# A nanobody meets an aspartate loop

Let's begin with an aspartate. It sits in a loop just before a helix of our target, a Bacillaceae pyridoxamine 5'-phosphate oxidase N-terminal domain-containing protein.

Target sequence: MANRVETYLIPALFEALQEDRLVTIATIDGESGNPAIHAISWIRALDEKLLRIAVHSRSRMVENLKHNPAVAIHLLANESAYSISGIGRILTERAADVSVQTAIIEIHVTEIRDVMFYGSKITSEPKHEKTYDEQAAKNLDRQVLEALRKGG

Starting nanobody: QVQLVESGGGSVQAGGSLRLSCAASGSISSSDSMGWYRQAPGKQRELVAAILFFDIKNYADFVKGRFTISRDNAKNTVYLQMNSLKPEDTAVYYCKATLLKRGGRPEKYDYWGQGTQVTVSS

A model of the two together, with the target as the first chain:
């Protein structure tokens, strides 16, 4: 029987996070205490317990993490849905050498849970594409990936 | 529905400067991208510089700080200031706009100008 709860990124999820991928991230609003949902695609797994994400420096996620470092990532991969719980730490609010003001956040994984309802599986994942100049998009993604790798 | 007209091309000696302009006729918002590509004979068309959403400026590596892209929203015009020109910069320069038009199904549209020749002699 496969474990539905782990404390590390299983191989399928680690591999899924070796490319940009649309994920949903939940943070806690420091003023209201309510969950806040964000969609991002600049994400990489560095090892089985370490993720990094990039967001715009003015994203509400940055302020939320200053008050409460708890995060949850919802990832559709491996024909299932996963909740990845972790602790977020802001490495920088303004990465060098990126054309857009970009914060880099490091997430230490504490729990991974397969949250798909029994008797169901995911048959296709959402796709996304950039809506601006294609070559400029490739340049920006390259800049962001470098920032994720070096931590700033 | 969008037409792009380049101007400002011409001949200049190496080390010189030129300022390209691209006037758009039609509806372009400040959130749409505009920019410049170039194509030398026998080569593929390549990005030079673009202005994106939030006025983000993105430059090709070969620019190395020599070119500056800017936009005048009141005139619906994008500019490319080209300084320290080299013979390698000789090409036809094309204005490009990329718009996302929303309706029942959002679609991305690319529009190209006719091009303006830039020639840099040694």
């Amino acid at each position: 029987m496969a474990n539905r709860v782990e404390t590390y990124l299983i191989p399928a999820l680690f591999e899924a996070l070796q490319e940009d991928r649309l994920v949903t991230i939940a943070t806690i609003d420091g003023e209201s205490g309510n969950p806040a949902i964000h969609a991002i695609s600049w994400i990489r797994a560095l090892d089985e317990k370490l993720l990094r994400i990039a967001v715009h420096s003015r994203s509400r996620m940055v302020e939320n993490l200053k008050h409460n470092p708890a995060v949850a990532i919802h990832l559709l991969a491996n024909e299932s849905a996963y909740s990845i719980s972790g602790i977020g730490r802001i490495l920088t609010e303004r990465a060098a050498d990126v054309s857009v003001q970009t914060a880099i956040i490091e997430i230490h994984v504490t729990e991974i849970r397969d949250v798909m309802f029994y008797g169901s599986k995911i048959t296709s994942e959402p796709k996304h594409e950039k809506t601006y100049d294609e070559q400029a998009a490739k340049n920006l993604d390259r800049q962001v990936l470098e920032a994720l790798r070096k931590g700033g | 529905q969008v037409q792009l007209v380049e101007s400002g091309g011409g001949s200049v000696q190496a080390g010189g400067s030129l300022r390209l302009s691209c006037a758009a006729s039609g509806s372009i918002s400040s959130s749409d991208s505009m920019g410049w590509y170039r194509q030398a004979p026998g080569k593929q068309r390549e990005l030079v510089a673009a202005i994106l959403f939030f006025d983000i400026k993105n430059y090709a590596d070969f620019v190395k700080g020599r070119f500056t892209i800017s936009r005048d929203n009141a005139k619906n015009t994008v500019y490319l200031q080209m300084n320290s020109l080299k013979p390698e910069d000789t090409a036809v320069y094309y204005c490009k706009a990329t718009l996302l038009k929303r309706g029942g199904r959002p679609e991305k549209y690319d529009y190209w100008g006719q091009g303006t020749q830039v020639t840099v002699s040694s």

That aspartate is target D133, held by binder S33, Y37 and K96. Numbering runs sequentially along each chain, without an antibody scheme, and every edit is to the binder. All structures and binding effects here are computed, not measured, and may be mistaken.

## 1. F53->H + N58->R

We start in CDR2, where F53 rests against target Y132, and N58 touches target A136 and hydrogen-bonds to target N139. With these edits, predicted affinity falls sharply. No reliable pose emerges, so contacts cannot tell us why.

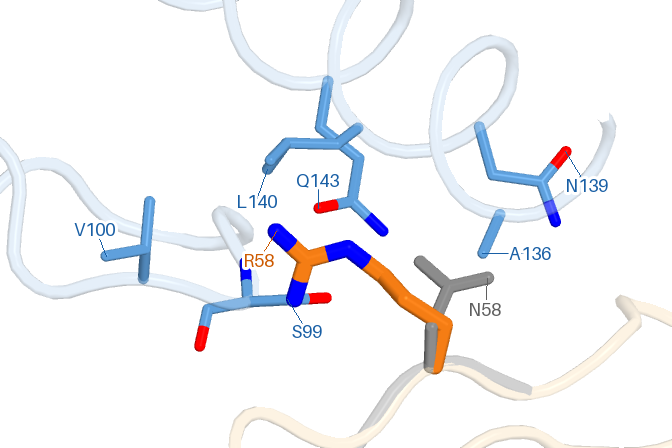
N58->R overlaid on the earlier pose near target A136 and N139, with the old side chain gray, the new orange and target residues blue. In every panel, a dashed line is a polar contact in that particular model; the text counts only contacts that most of the models share.

## 2. N58->K + K108->S

N58 changes again, alongside CDR3's K108, which lies against target T131. This variant is expected to bind far more weakly than the current lead. Its placement is uncertain, and either edit could be responsible.

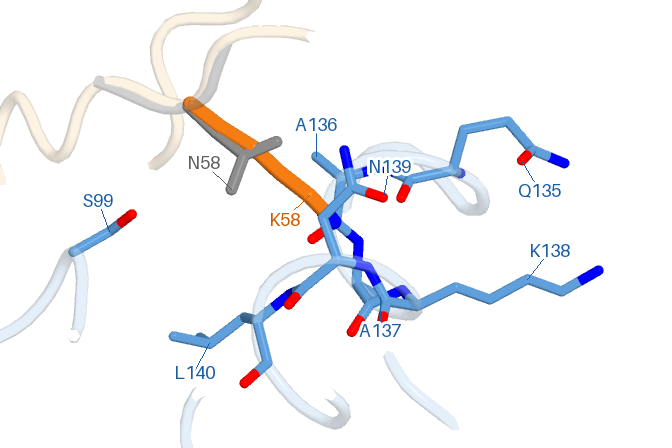
N58->K overlaid on the earlier pose near target A136, N139 and L140.

## 3. L52->I + K96->R

CDR2's L52 touches target Y132 and A136; CDR3's K96 forms a salt bridge with target D133. The edited binder is predicted to hold on much less tightly. It finds no convincing pose; perhaps arginine, though still positive, fits the aspartate poorly.

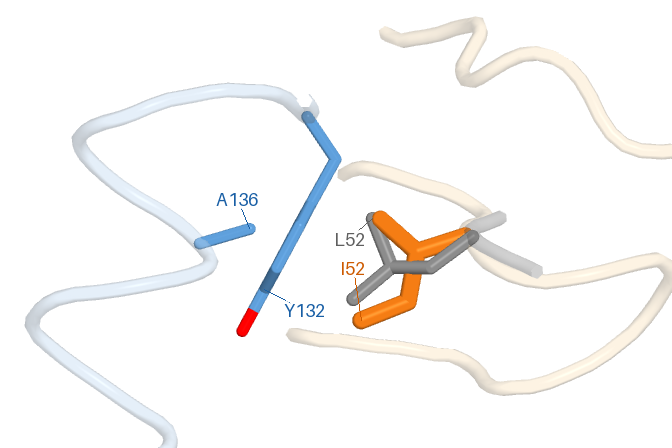
L52->I beside target Y132 and A136.

## 4. N58->Q + K108->Y

We lengthen the amide facing target N139 and replace the lysine on target T131 with an aromatic. Computed affinity drops steeply, leaving no trustworthy structure to interpret.

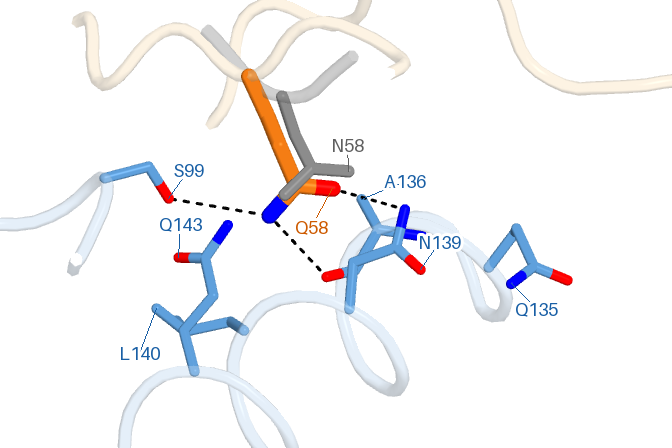
N58->Q near target A136, N139 and L140.

## 5. N58->W + K108->Y

Now tryptophan replaces the asparagine beside target A136 and N139, with the same CDR3 edit. We expect far weaker binding than the current lead's. The pose is again unresolved, and the shared tyrosine prevents us from blaming position 58 alone.

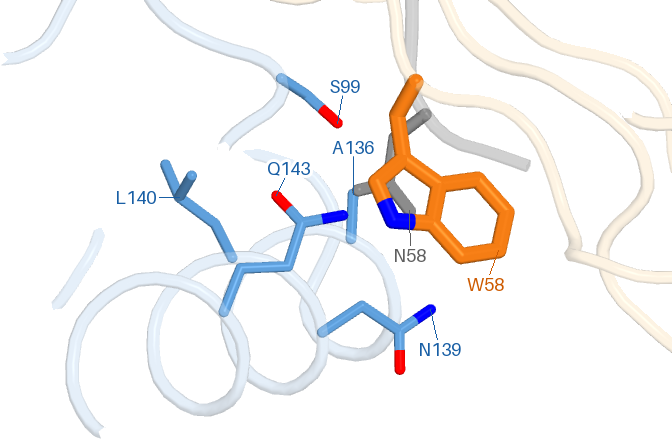
N58->W near target S99, A136 and N139.

## 6. Y59->F + T98->V + L100->I

CDR2's Y59 grazes target N139, while CDR3's T98 and L100 meet target Y132 and T131, respectively. This binder is predicted to engage about as tightly as the current lead, which we keep.

V98 adds contact with target D133, and binder K108 gains a hydrogen bond to target Y132's backbone, without evident net benefit.

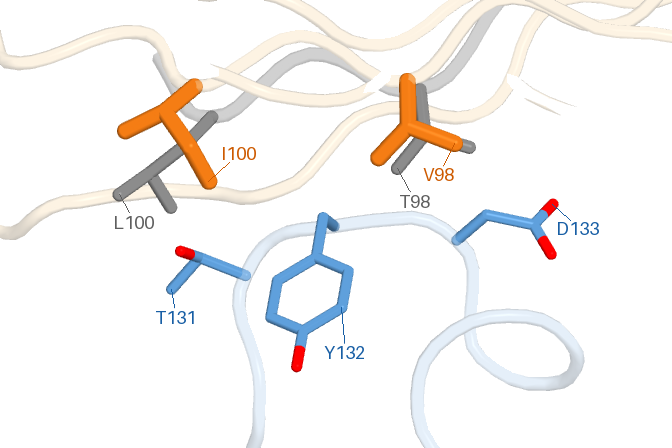
T98->V + L100->I along target T131, Y132 and D133.

## 7. N58->L + L100->V

Leucine replaces the amide bonded to target N139, and the side chain on target T131 shrinks. Predicted affinity rises, making this the current lead.

L58 nestles among target S99, A136, N139 and L140, while binder V100 stays on target T131. Binder K96 now also packs against target D133, and K108 bonds to target Y132's backbone. Broader nonpolar contact plausibly outweighs the lost amide, though neither edit is isolated.

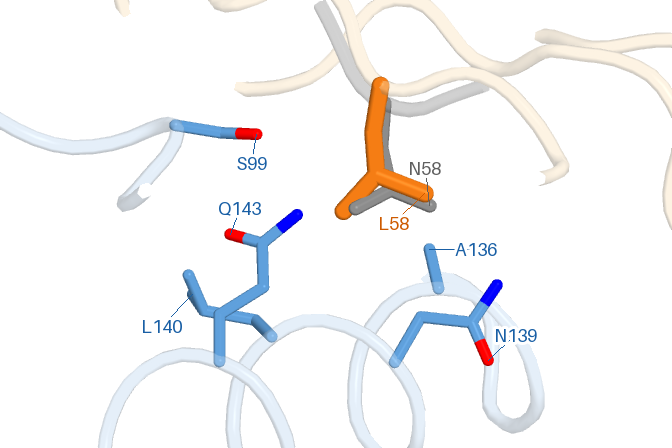
N58->L among target S99, A136, N139 and L140.

## 8. L52->I + T98->V + P106->I

In this lead, L52 touches target Y132, T98 touches target Y132 and D133, and CDR3's P106 has no lasting contact. The variant is predicted to bind more strongly, and all three edits carry forward.

I52 and V98 keep those partners, I106 brushes target T131, and binder Y59's backbone hydrogen-bonds to target N139. Branched nonpolar side chains may fit the loop better. Tolerance of I52 here also casts suspicion on K96->R in design 3.

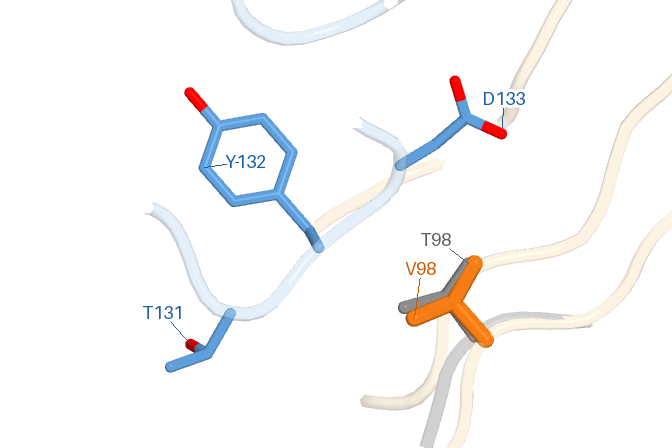
T98->V beside target T131, Y132 and D133.

## 9. S33->T + F53->G

CDR1's S33 hydrogen-bonds to target D133's backbone, and F53 leans on target Y132. The binder bearing these edits is modelled to engage less tightly than the current lead.

T33 only skims the loop, G53 makes no stable contact, and binder I56 leaves target S99. Losing both the bond and the ring probably loosens the grip.

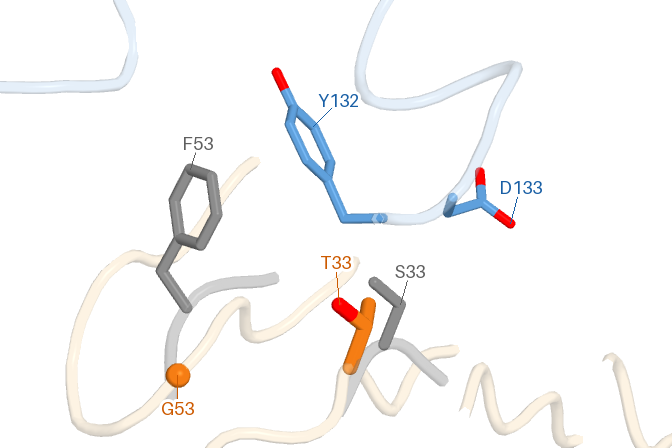
S33->T + F53->G near target Y132 and D133.

## 10. L58->F + D110->E

L58 contacts target S99, A136, N139 and L140; CDR3's D110 sits near the like-charged target E134. With this pair, predicted affinity falls.

F58 retains only target N139, and the like charges remain close. Binder I56 loses target S99, Y59 its backbone bond, and framework D61 its salt bridge to target R142. The ring may be too bulky here.

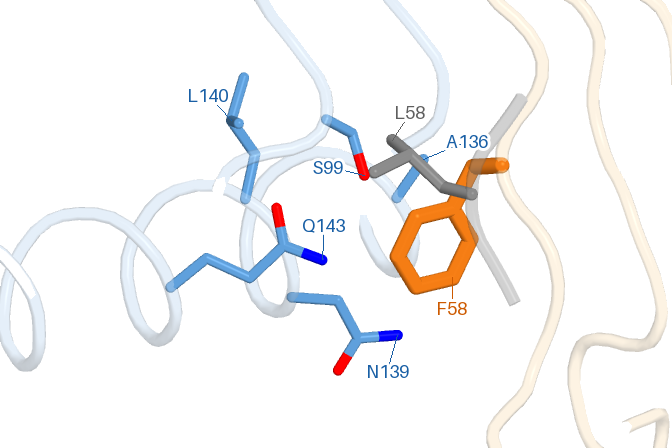
L58->F near target S99, A136, N139 and L140.

## 11. D55->G + I56->V

In CDR2, D55 has no regular partner, while I56 lies on target S99 and V100. We expect stronger binding from this variant, which becomes the current lead.

V56 keeps both contacts. Binder F53 now reaches target V100 and binder F54 reaches target H56, although D61's salt bridge disappears. Glycine's flexibility, the smaller valine, or both may let the neighbouring rings settle in.

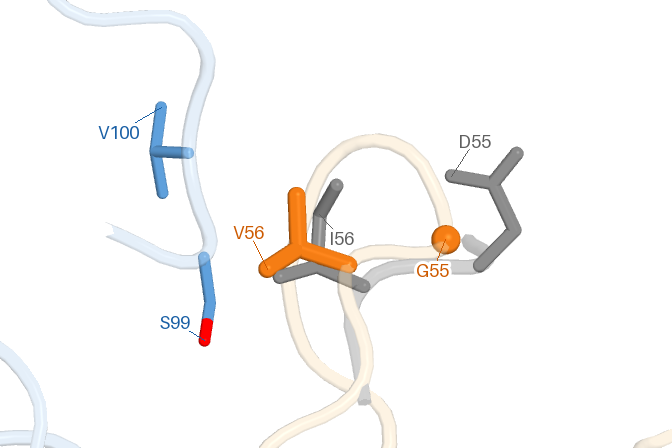
D55->G + I56->V near target S99 and V100.

## 12. F53->M + L58->H + V98->Y

F53 bridges target V100 and Y132, L58 meets target S99, A136 and L140, and V98 adjoins target Y132 and D133. The edited binder is predicted to engage far less tightly. No dependable pose remains, perhaps because three packing sites are disturbed together.

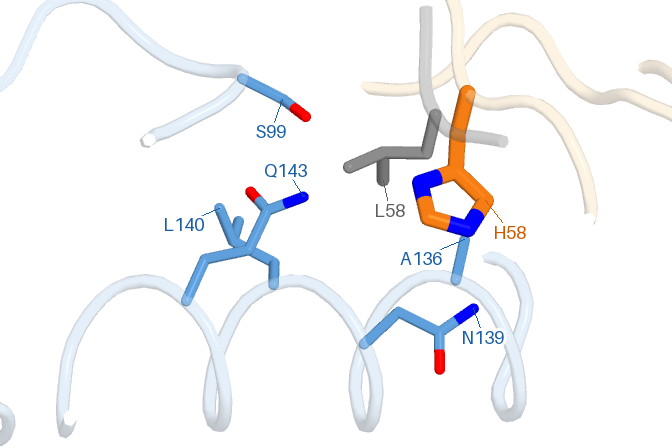
L58->H near target S99, A136 and L140.

## 13. F53->Y + K108->Q

We add a hydroxyl to the ring on target V100 and Y132, and replace the lysine that touches target T131 and bonds to target Y132's backbone. Computed affinity declines.

Y53 keeps only target Y132, and Q108 merely grazes the loop. The hydroxyl may suit a nonpolar neighbour poorly, and glutamine may lack lysine's reach.

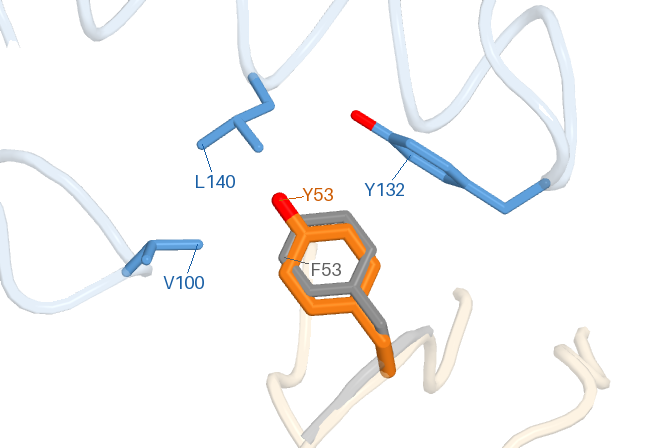
F53->Y among target V100, Y132 and L140.

## 14. F53->L + Y59->P

F53 spans target V100 and Y132, and Y59's backbone bonds to target N139. This variant is expected to bind more weakly than the current lead.

L53 holds no steady contact, and binder F54 and V56 lose theirs, although S33 gains packing and D61's salt bridge returns. The bond to target N139 also goes. Proline, rigid and lacking an amide hydrogen, may reshape CDR2.

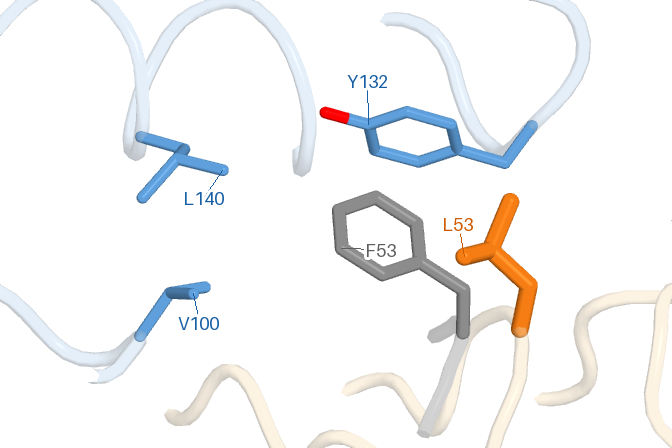
F53->L near target V100, Y132 and L140.

## 15. I52->V + L58->F + V100->T

Binder I52 sits on target Y132, L58 on target S99, A136 and L140, and binder V100 on target T131. With these edits, modelled engagement is much less tight.

V52 and F58 keep their partners, and T100 hydrogen-bonds to target T131's backbone. But look elsewhere: binder S33 and Y59 lose their hydrogen bonds, and F54 leaves target H56. Altered side-chain sizes may shift how the whole binder sits.

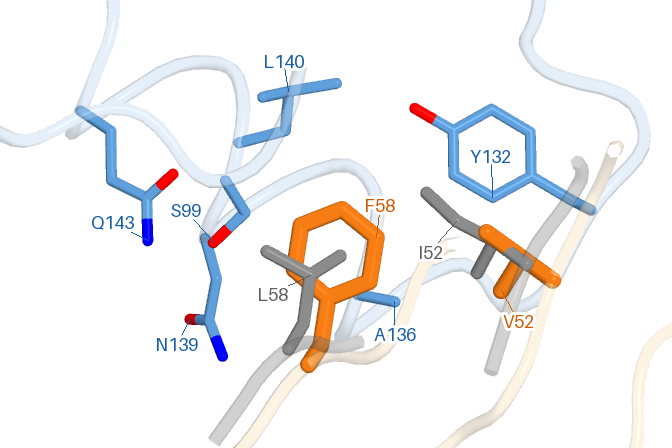
I52->V + L58->F near target Y132, A136 and L140.

## 16. V98->Y + K108->Y

V98 contacts target Y132 and D133, while K108 holds target T131 and Y132. With tyrosines at both positions, predicted affinity falls steeply.

Y98 adds target T131, but Y108 only brushes target E129, and binder S33 loses its hydrogen bond. D61's salt bridge returns without rescuing the design. The rings probably crowd the loop.

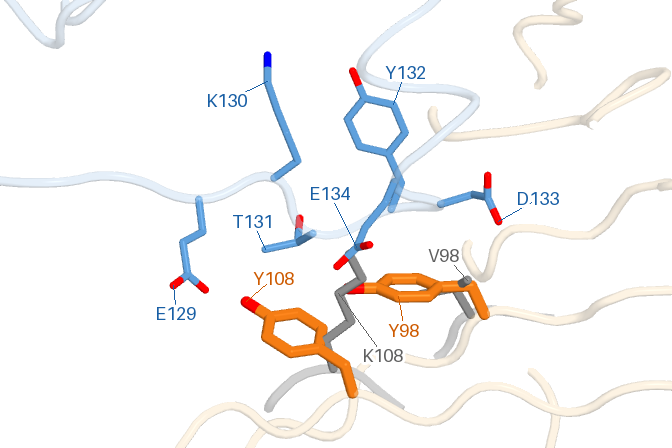
V98->Y + K108->Y along target E129 through E134.

## What this target wants

Design 11 is the overall best, predicted to bind far better than the start, with a confidently modelled interface. It carries L52->I + D55->G + I56->V + N58->L + T98->V + L100->V + P106->I.

Final sequence: QVQLVESGGGSVQAGGSLRLSCAASGSISSSDSMGWYRQAPGKQRELVAAIIFFGVKLYADFVKGRFTISRDNAKNTVYLQMNSLKPEDTAVYYCKAVLVKRGGRIEKYDYWGQGTQVTVSS

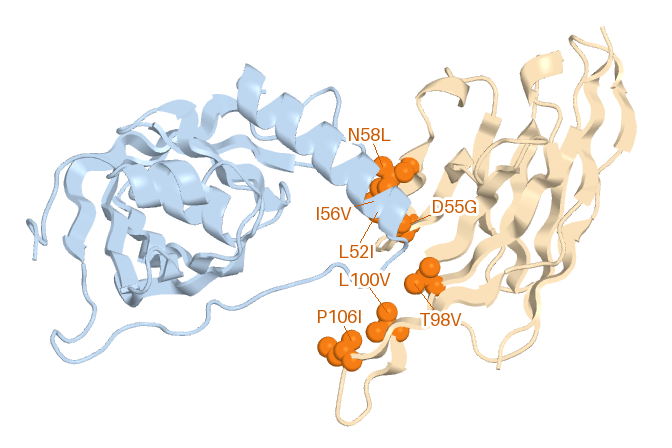
The final complex, with the target pale blue, the binder pale orange and changed side chains as orange spheres.

The predictions favor a polar grip on target D133: binder S33 bonding to its backbone, Y37 supplying another hydrogen bond, and K96 the opposite charge. Alongside, they favor compact nonpolar residues at binder 52, 98 and 100 against target T131 and Y132, with K108 reaching that loop's backbone.

On the target helix, they favor binder L58, supported by framework L47 and Y59's backbone bond. Binder F53 bridges target V100 and Y132, F54 meets target H56, and small residues at binder 55 and 56 seem to help.

They disfavor large or charged residues at binder 58, tyrosine at 98, proline at 59, and replacing S33, F53, K96 or K108. Since edits always come in groups, these individual preferences are inferences. The common thread is snug nonpolar packing that leaves the grip on the aspartate intact.